Interviewer: The target is the FAD assembly factor SdhE from Pseudomonadota: MSGSMLSSAALDERRRRILFRAWRRGMREMDLVMGQFADANLPTMSESELDEFERLMEAPDPEVLAWIVGERPTPAVHDTPLFARIAAAPREARERANRDR

The starting nanobody, numbered sequentially, is: EVQLVESGGGLVQPGGSLRLSCAASGFRFYFFDMSWVRQAPGKGLEWVAVIDTDGSTTDYVDSVKGRFTISRDNAKKSLYLQMNSLRAEDTAVYYCARHFPWDPPEDIGGAVRGQGTLVTVSS

Backbone model:
């Protein structure tokens, strides 16, 4: 079972709840996309971005994944700079790992 | 609608060459690692080659190293396999497959695949 790489001890209560939810989607692909993004970004997300992230997590995971991989158009309410970062994150994480060598 | 459409298969003599193509549509092509897998008559699926999202990293099953070259063109949403020095044991249906970046390339059971293109290497 894939889990968080980020210690929750440094996060406030709202961010800890979001981190917990992000890794427990019930769909492996969504656990990885949302959980890994949360690990890397939660400490520095603004309150407005947290609101957006929470709204995105309320949508059905198969729909969100389809938006992320470009199989369906992203609804306007979710078509935000934060969403674009989520969709790009798997490539950015790989590129970061390569630089750390 | 997600589609992967393979083409370029055919009958070729041993030592010959073929170039396979895969046209992708209905999804963000550059999000995914891409692979070729093959199924010889009466056998299971075998991973052949993989290429990462930007084309910078490739890998091959040992039996095809030095003979096959995988490539991709993200602008054309296309994947290619150049097959040189073909042998009878390369006879198979070849499938284009997409993988999430976090999946190992050998894990072909859950990958989205096309319909395949038949390569027959025979005298």
């Amino acid at each position: 079972m894939s889990g968080s790489m980020l210690s929750s001890a440094a996060l406030d209560e709202r961010r800890r709840r979001i981190l917990f939810r992000a890794w427990r989607r019930g769909m492996r692909e969504m656990d990885l996309v949302m959980g890994q993004f949360a690990d890397a970004n939660l400490p520095t997300m603004s309150e407005s971005e947290l609101d957006e992230f929470e709204r995105l997590m309320e949508a059905p995971d198969p729909e969100v994944l389809a938006w992320i991989v470009g199989e369906r158009p992203t609804p306007a309410v979710h078509d935000t700079p934060l969403f674009a970062r989520i969709a790009a994150a798997p490539r950015e994480a790989r590129e970061r790992a390569n630089r750390d060598r | 609608e997600v589609q992967l459409v393979e083409s370029g298969g055919g009958l070729v003599q041993p030592g010959g060459s073929l170039r396979l193509s895969c046209a992708a549509s209905g999804f963000r092509f550059y999000f995914f690692d891409m692979s070729w897998v093959r199924q010889a008559p009466g056998k299971g699926l075998e991973w052949v080659a993989v290429i990462d999202t930007d084309g910078s990293t490739t890998d091959y099953v040992d039996s095809v190293k030095g003979r096959f070259t995988i490539s991709r063109d993200n602008a054309k949403k296309s994947l290619y396999l150049q097959m040189n020095s073909l042998r009878a044991e390369d006879t198979a249906v070849y499938y284009c497959a997409r993988h999430f970046p976090w999946d190992p390339p050998e894990d072909i059971g859950g990958a989205v695949r096309g319909q395949g293109t038949l390569v027959t290497v025979s005298s």

Designer: Every structure and binding effect described here comes from computation rather than measurement.

Interviewer: What do F31L and W102D do to the binder?

Designer: Phe31 in CDR1 rests against the target's Ile68, Val69 and Pro90, while Trp102 in CDR3 covers its Arg28, Glu29, Leu32, Val33 and Pro90. The variant is predicted to bind far more weakly. No reliable pose emerges, plausibly because both side chains shrink and aspartate brings charge to a partly hydrophobic patch.

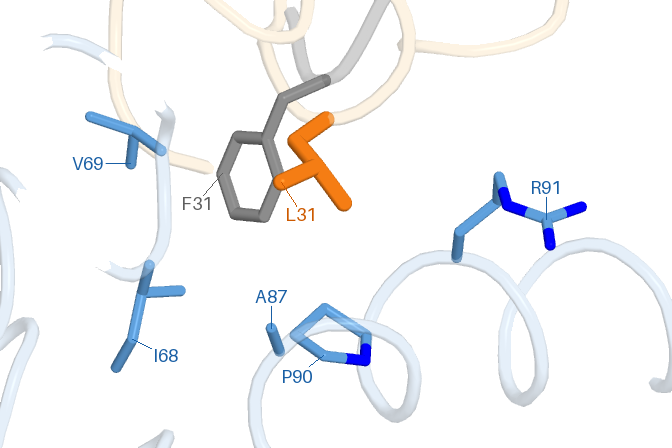
F31L near target Ile68, Val69 and Pro90, with the old side chain gray, the new one orange and target residues blue. Only one of the repeated predictions is pictured each time, with dashes for its possible hydrogen bonds; the discussion ignores those that don't recur across predictions.

Interviewer: What about T53S, P101L and W102F?

Designer: Besides Trp102, this changes Thr53 in CDR2, which grazes target Arg91 and Arg94, and Pro101 in CDR3, whose backbone hydrogen-bonds to that Arg94. The modelled interaction gets weaker. The pose is uncertain, though losing proline may loosen the loop.

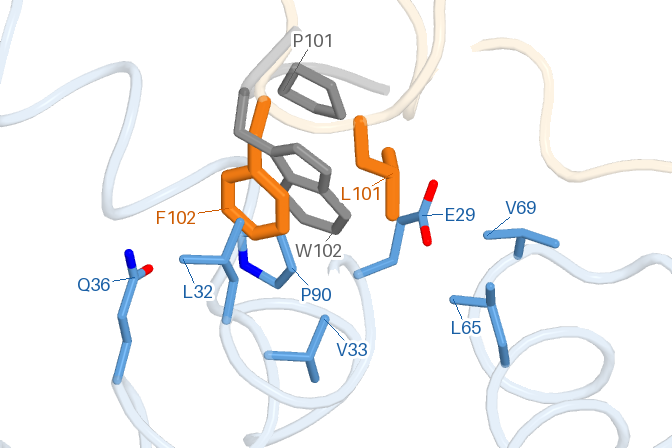
W102F and P101L near target Glu29, Leu32 and Pro90.

Interviewer: And R28K with D52F?

Designer: The binder's Arg28, in CDR1, hydrogen-bonds to the target backbone at Ile68 and Val69; Asp52 in CDR2 hardly reaches target Arg94. The pair is expected to enhance affinity and becomes the current lead. Lys28 keeps those bonds, while Phe52 lies against target Arg94 and Asn98, added packing that may explain the gain.

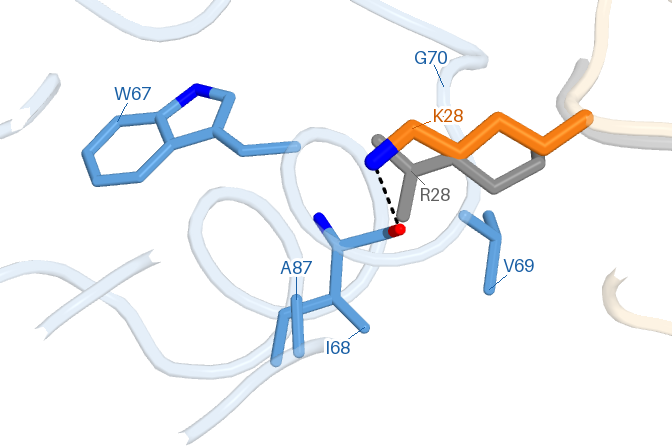
R28K beside target Ile68, Val69 and Gly70.

Interviewer: How do D33E, M34F and W102F fare?

Designer: In CDR1, Asp33 forms a salt bridge with target Arg94, and Met34 has no steady target contact; Trp102 still covers its patch. This variant is predicted to bind more tightly, so all three carry forward. Glu33 keeps the bridge, Phe34 stays off the target, and Phe102 shifts to target Ala93 and Arg94, while Pro101 loses its hydrogen bond. Glutamate's reach may help, but no mutation is isolated.

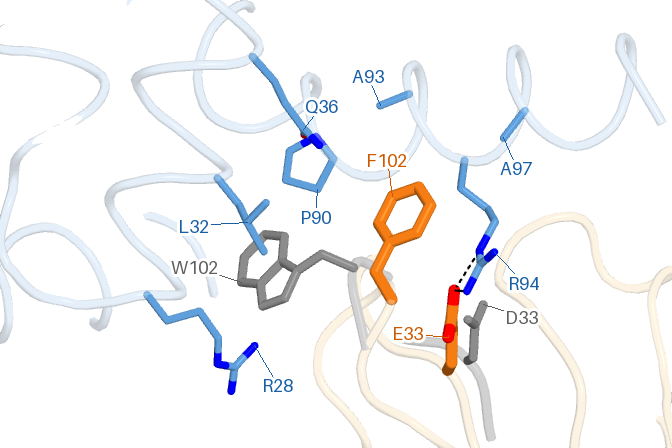
W102F and D33E near target Ala93 and Arg94.

Interviewer: What happens with F27Y, Y30L and E33Y?

Designer: All lie in CDR1. Phe27 skims target Val69 through Glu71, Tyr30 brushes target Arg91, and Glu33 holds the salt bridge. Predicted affinity falls sharply. The binder cannot be placed confidently, perhaps because tyrosine cannot replace the negative charge.

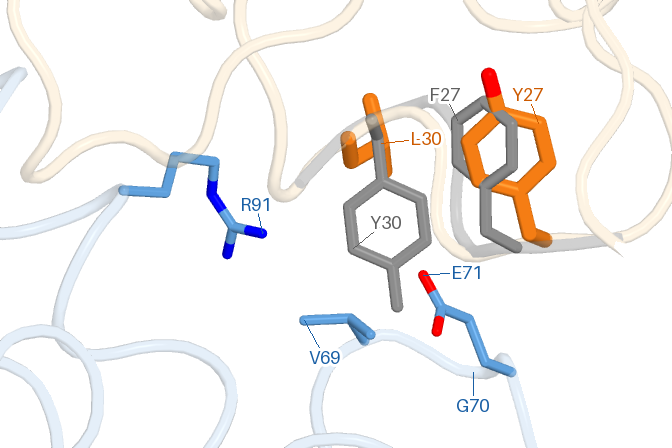
F27Y and Y30L laid onto the earlier design's pose, near target Glu71 and Arg91.

Interviewer: Suppose F52D and F102W restore two starting residues?

Designer: Both phenylalanines lean on target Arg94, with Phe102 also touching Ala93. The modelled interaction gets much weaker. Trp102 regains the patch around target Leu32, but Asp52 makes no lasting contact and Pro101 leaves target Pro90. Lost packing along that helix may be responsible.

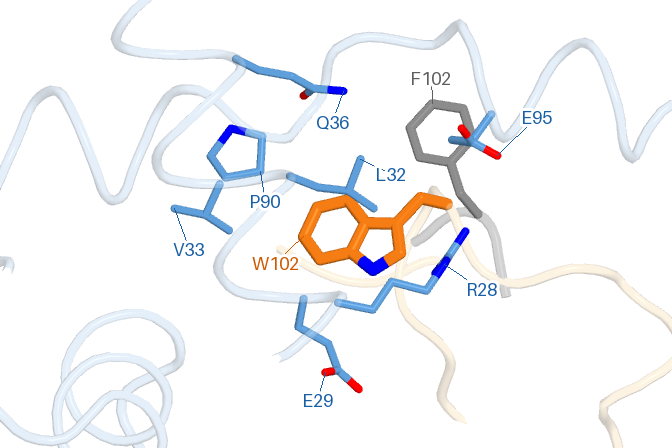
F102W among target Arg28, Leu32, Val33 and Pro90.

Interviewer: And K28R with E33T?

Designer: Lys28 grips the target backbone at Ile68 and Val69, and Glu33 pairs with target Arg94. These mutations are expected to reduce affinity greatly, leaving no dependable pose. Arginine makes the same backbone bonds in the starting design, so losing the acid is the likelier cause.

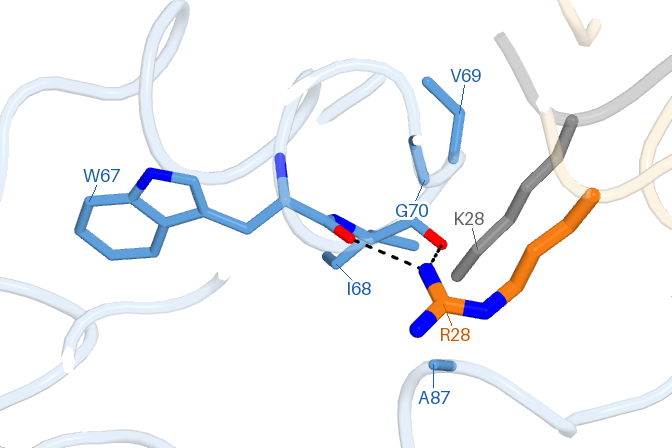
K28R beside target Ile68 and Val69.

Interviewer: What about G26N, F52W and D54L?

Designer: Gly26 in CDR1 grazes target Gly70 and Glu71. In CDR2, Phe52 meets target Arg94 and Asp54 hydrogen-bonds to target Asn98. Binding is predicted to be far weaker. Without a trustworthy structure, crowding and a lost hydrogen bond are only possibilities.

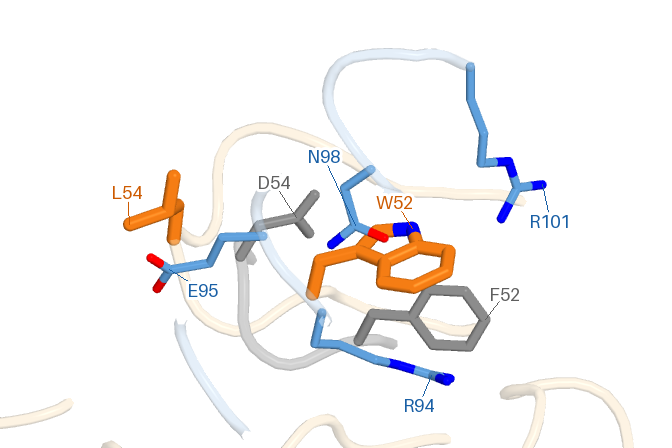
F52W and D54L near target Arg94 and Asn98.

Interviewer: How about Y30F and F32G?

Designer: Tyr30 lightly touches target Arg91, while Phe32, also in CDR1, presses on target Val69. The modelled interaction weakens greatly, and the pose is unresolved. Glycine removes a hydrophobic ring and adds flexibility, probably the larger disturbance.

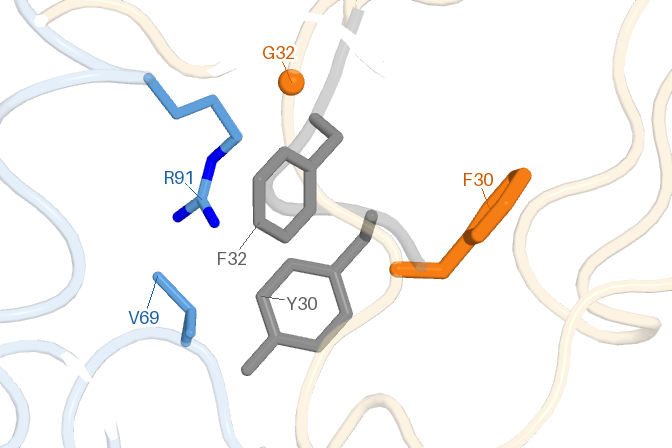
F32G and Y30F laid onto the earlier design's pose, near target Val69 and Arg91.

Interviewer: And F31W with F32L?

Designer: Both phenylalanines contact target Val69, with Phe31 also reaching Ile68 and Pro90. A large loss of affinity is expected. No convincing pose appears; since both replacements are hydrophobic, shape seems to matter here.

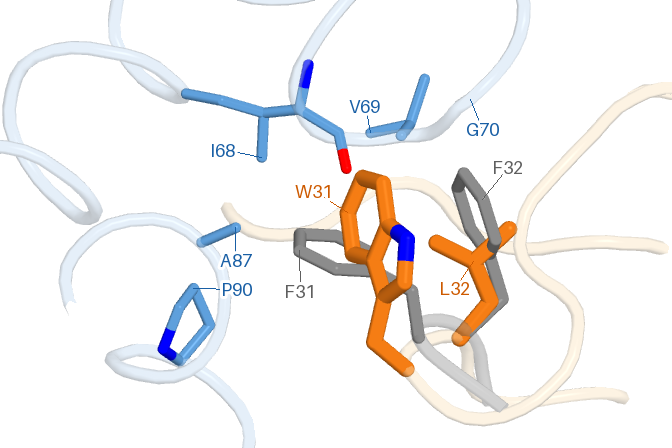
F31W and F32L laid onto the earlier design's pose, near target Ile68, Val69 and Pro90.

Interviewer: What do Y30M and D103R do?

Designer: Tyr30 sits at the edge by target Arg91, and Asp103 in CDR3 forms a salt bridge with target Arg28. The variant is predicted to bind more weakly. Met30 makes no stable contact, while Arg103 pairs with target Glu29 and touches Leu32. That new pairing apparently fails to offset what is lost.

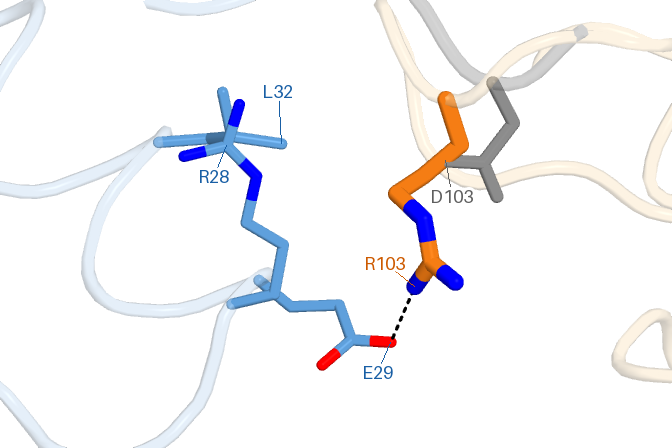
D103R near target Arg28, Glu29 and Leu32.

Interviewer: What about F31Y and F52G?

Designer: Phe31 sits on target Ile68, Val69 and Pro90, and Phe52 on target Arg94. The modelled interaction gets stronger, making this the current lead. Tyr31 trades target Pro90 for Arg91 and hydrogen-bonds to the backbone of Ala87. Gly52 touches little, but binder Glu33 and Thr53 gain hydrogen bonds to target Asn98 and Glu95, respectively. Removing the ring may let these neighbours approach.

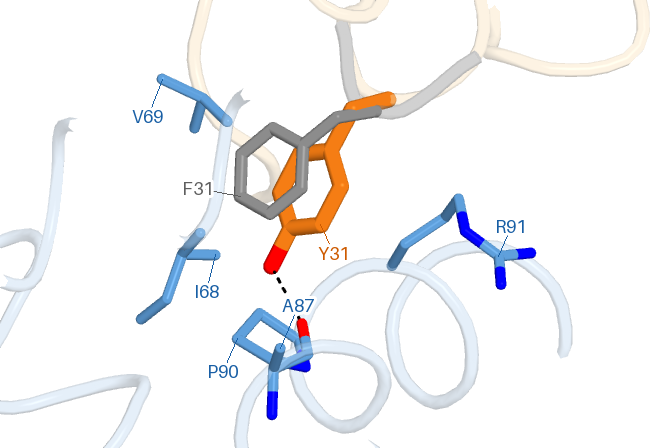
F31Y near target Ile68, Ala87 and Arg91.

Interviewer: And E33D with G52F?

Designer: Glu33 engages target Arg94 and Asn98, while Gly52 just brushes the latter. This pair is expected to reduce affinity. Phe52 contacts both target residues, but Asp33 keeps only the salt bridge, suggesting that a ring plus a shorter acid fits less well.

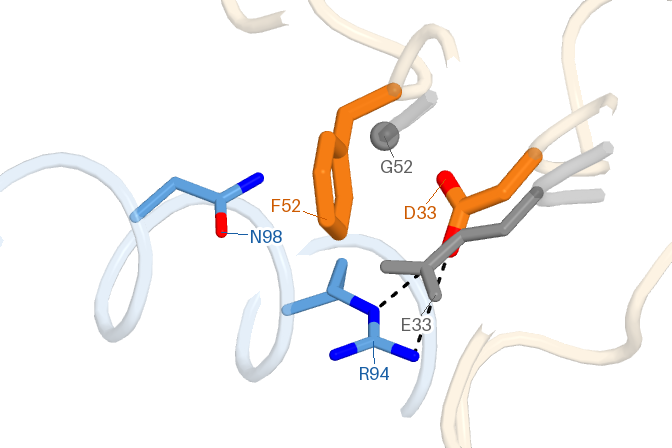
E33D and G52F beside target Arg94 and Asn98.

Interviewer: What if P104D joins E33D and G52F?

Designer: Pro104 in CDR3 only grazes target Arg28. Predicted affinity is about level with the current lead, which stays. Asp33 and Phe52 both lie against target Arg94, and Asp104 has no steady partner. Comparison with the previous variant suggests that P104D compensates, though no direct contact explains how.

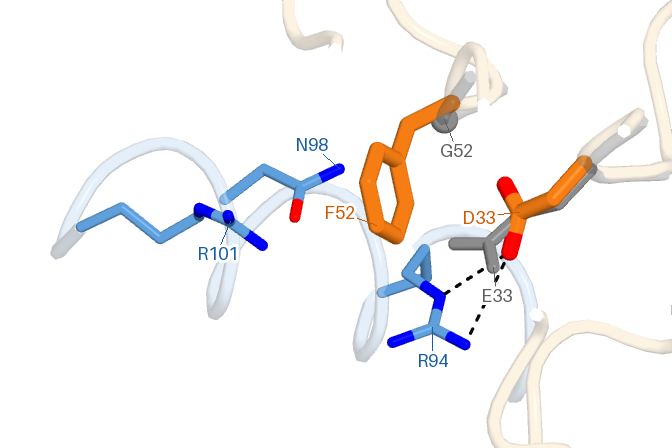
E33D and G52F near target Arg94, Asn98 and Arg101.

Interviewer: How do E33Y and D103W fare?

Designer: Glu33 and Asp103 pair with target Arg94 and Arg28, respectively. The variant is predicted to bind much more weakly. Its placement is uncertain, but neutral, bulky rings cannot supply either salt bridge, a likely cause.

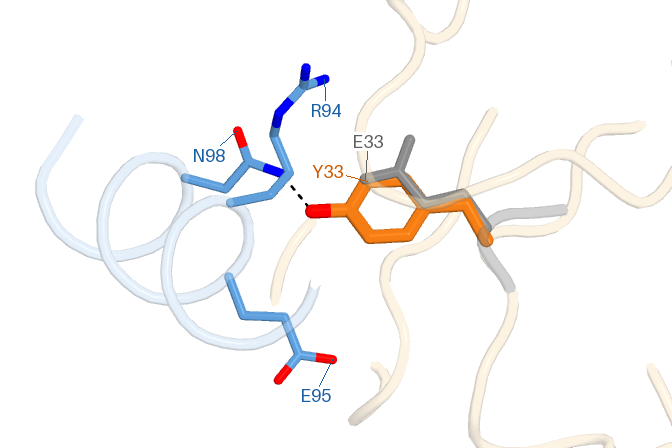
E33Y near target Arg94, Glu95 and Asn98.

Interviewer: And Y31L with F102W?

Designer: Tyr31 contacts target Ile68, Val69, Ala87 and Arg91, while Phe102 lies along target Ala93, Arg94 and Ala97. Modelled binding weakens steeply, with no clear pose. Leucine may fill the aromatic site poorly, and tryptophan may suit this loop less well; their effects cannot be separated.

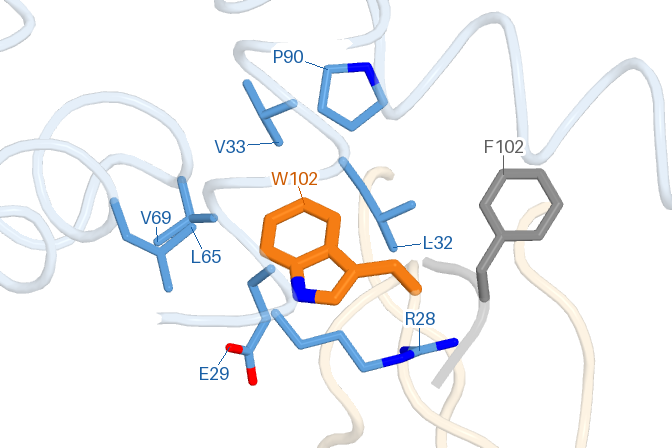
F102W near target Glu29, Leu32 and Val33.

Interviewer: What about Y31F with P104D?

Designer: Tyr31 hydrogen-bonds to the backbone of target Ala87, and Pro104 skims target Arg28. The pair is expected to enhance affinity and becomes the current lead. Phe31 gives up that bond and returns to target Pro90, while Asp104 again lacks a steady contact. The hydroxyl appears dispensable, and the acid might help through loop shape or longer-range attraction.

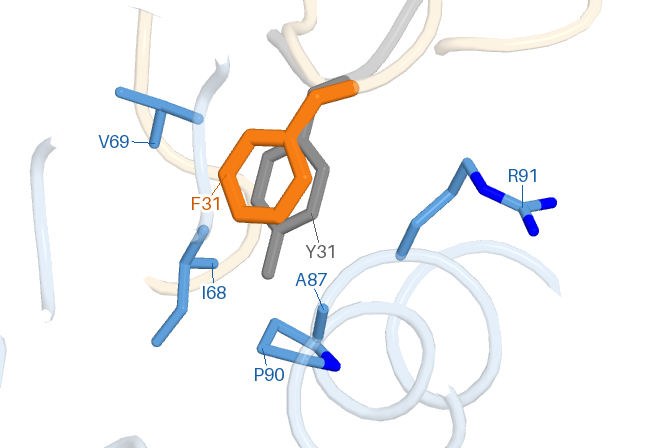
Y31F beside target Ile68, Val69 and Pro90.

Interviewer: Which design comes out best overall?

Designer: That one, predicted to bind far more tightly than the start. It carries R28K, D33E, M34F, D52G, W102F and P104D: EVQLVESGGGLVQPGGSLRLSCAASGFKFYFFEFSWVRQAPGKGLEWVAVIGTDGSTTDYVDSVKGRFTISRDNAKKSLYLQMNSLRAEDTAVYYCARHFPFDDPEDIGGAVRGQGTLVTVSS

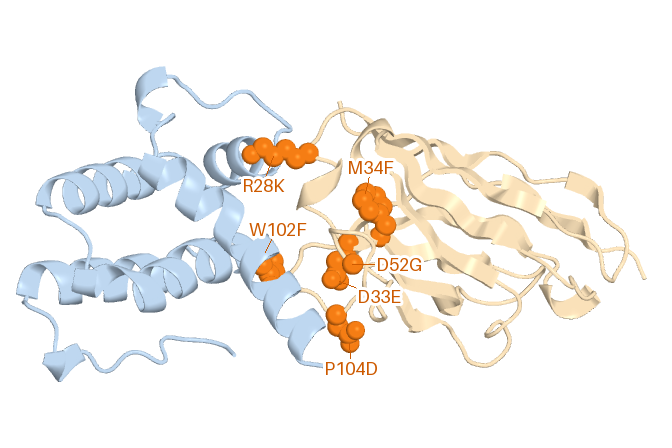
The final complex, with the target pale blue, the binder pale orange and side chains that differ from the start as orange spheres.

Interviewer: So what does this target want from a binder?

Designer: The predictions favor aromatic packing flanked by matched charges. Binder Phe31, Phe32 and Phe100 gather around target Val69, Lys28 bonds to the adjacent target backbone, and Pro101 rests on the helix bearing target Arg94. Phe102 ends up on target Glu29, Leu32, Val33 and Pro90, although its placement varies between models.

They also favor acids at binder positions 33 and 103, facing target Arg94 and Arg28, and binder Arg98 opposite target Glu71. Glu33 does best alongside a small Gly52, and Asp104 seems to help indirectly.

They disfavor losing the acid at 33 or 103, leucine or tryptophan at 31, smaller residues at 32, and aspartate or a return to tryptophan at 102. Because the mutations come in groups, these single-position preferences remain inferences.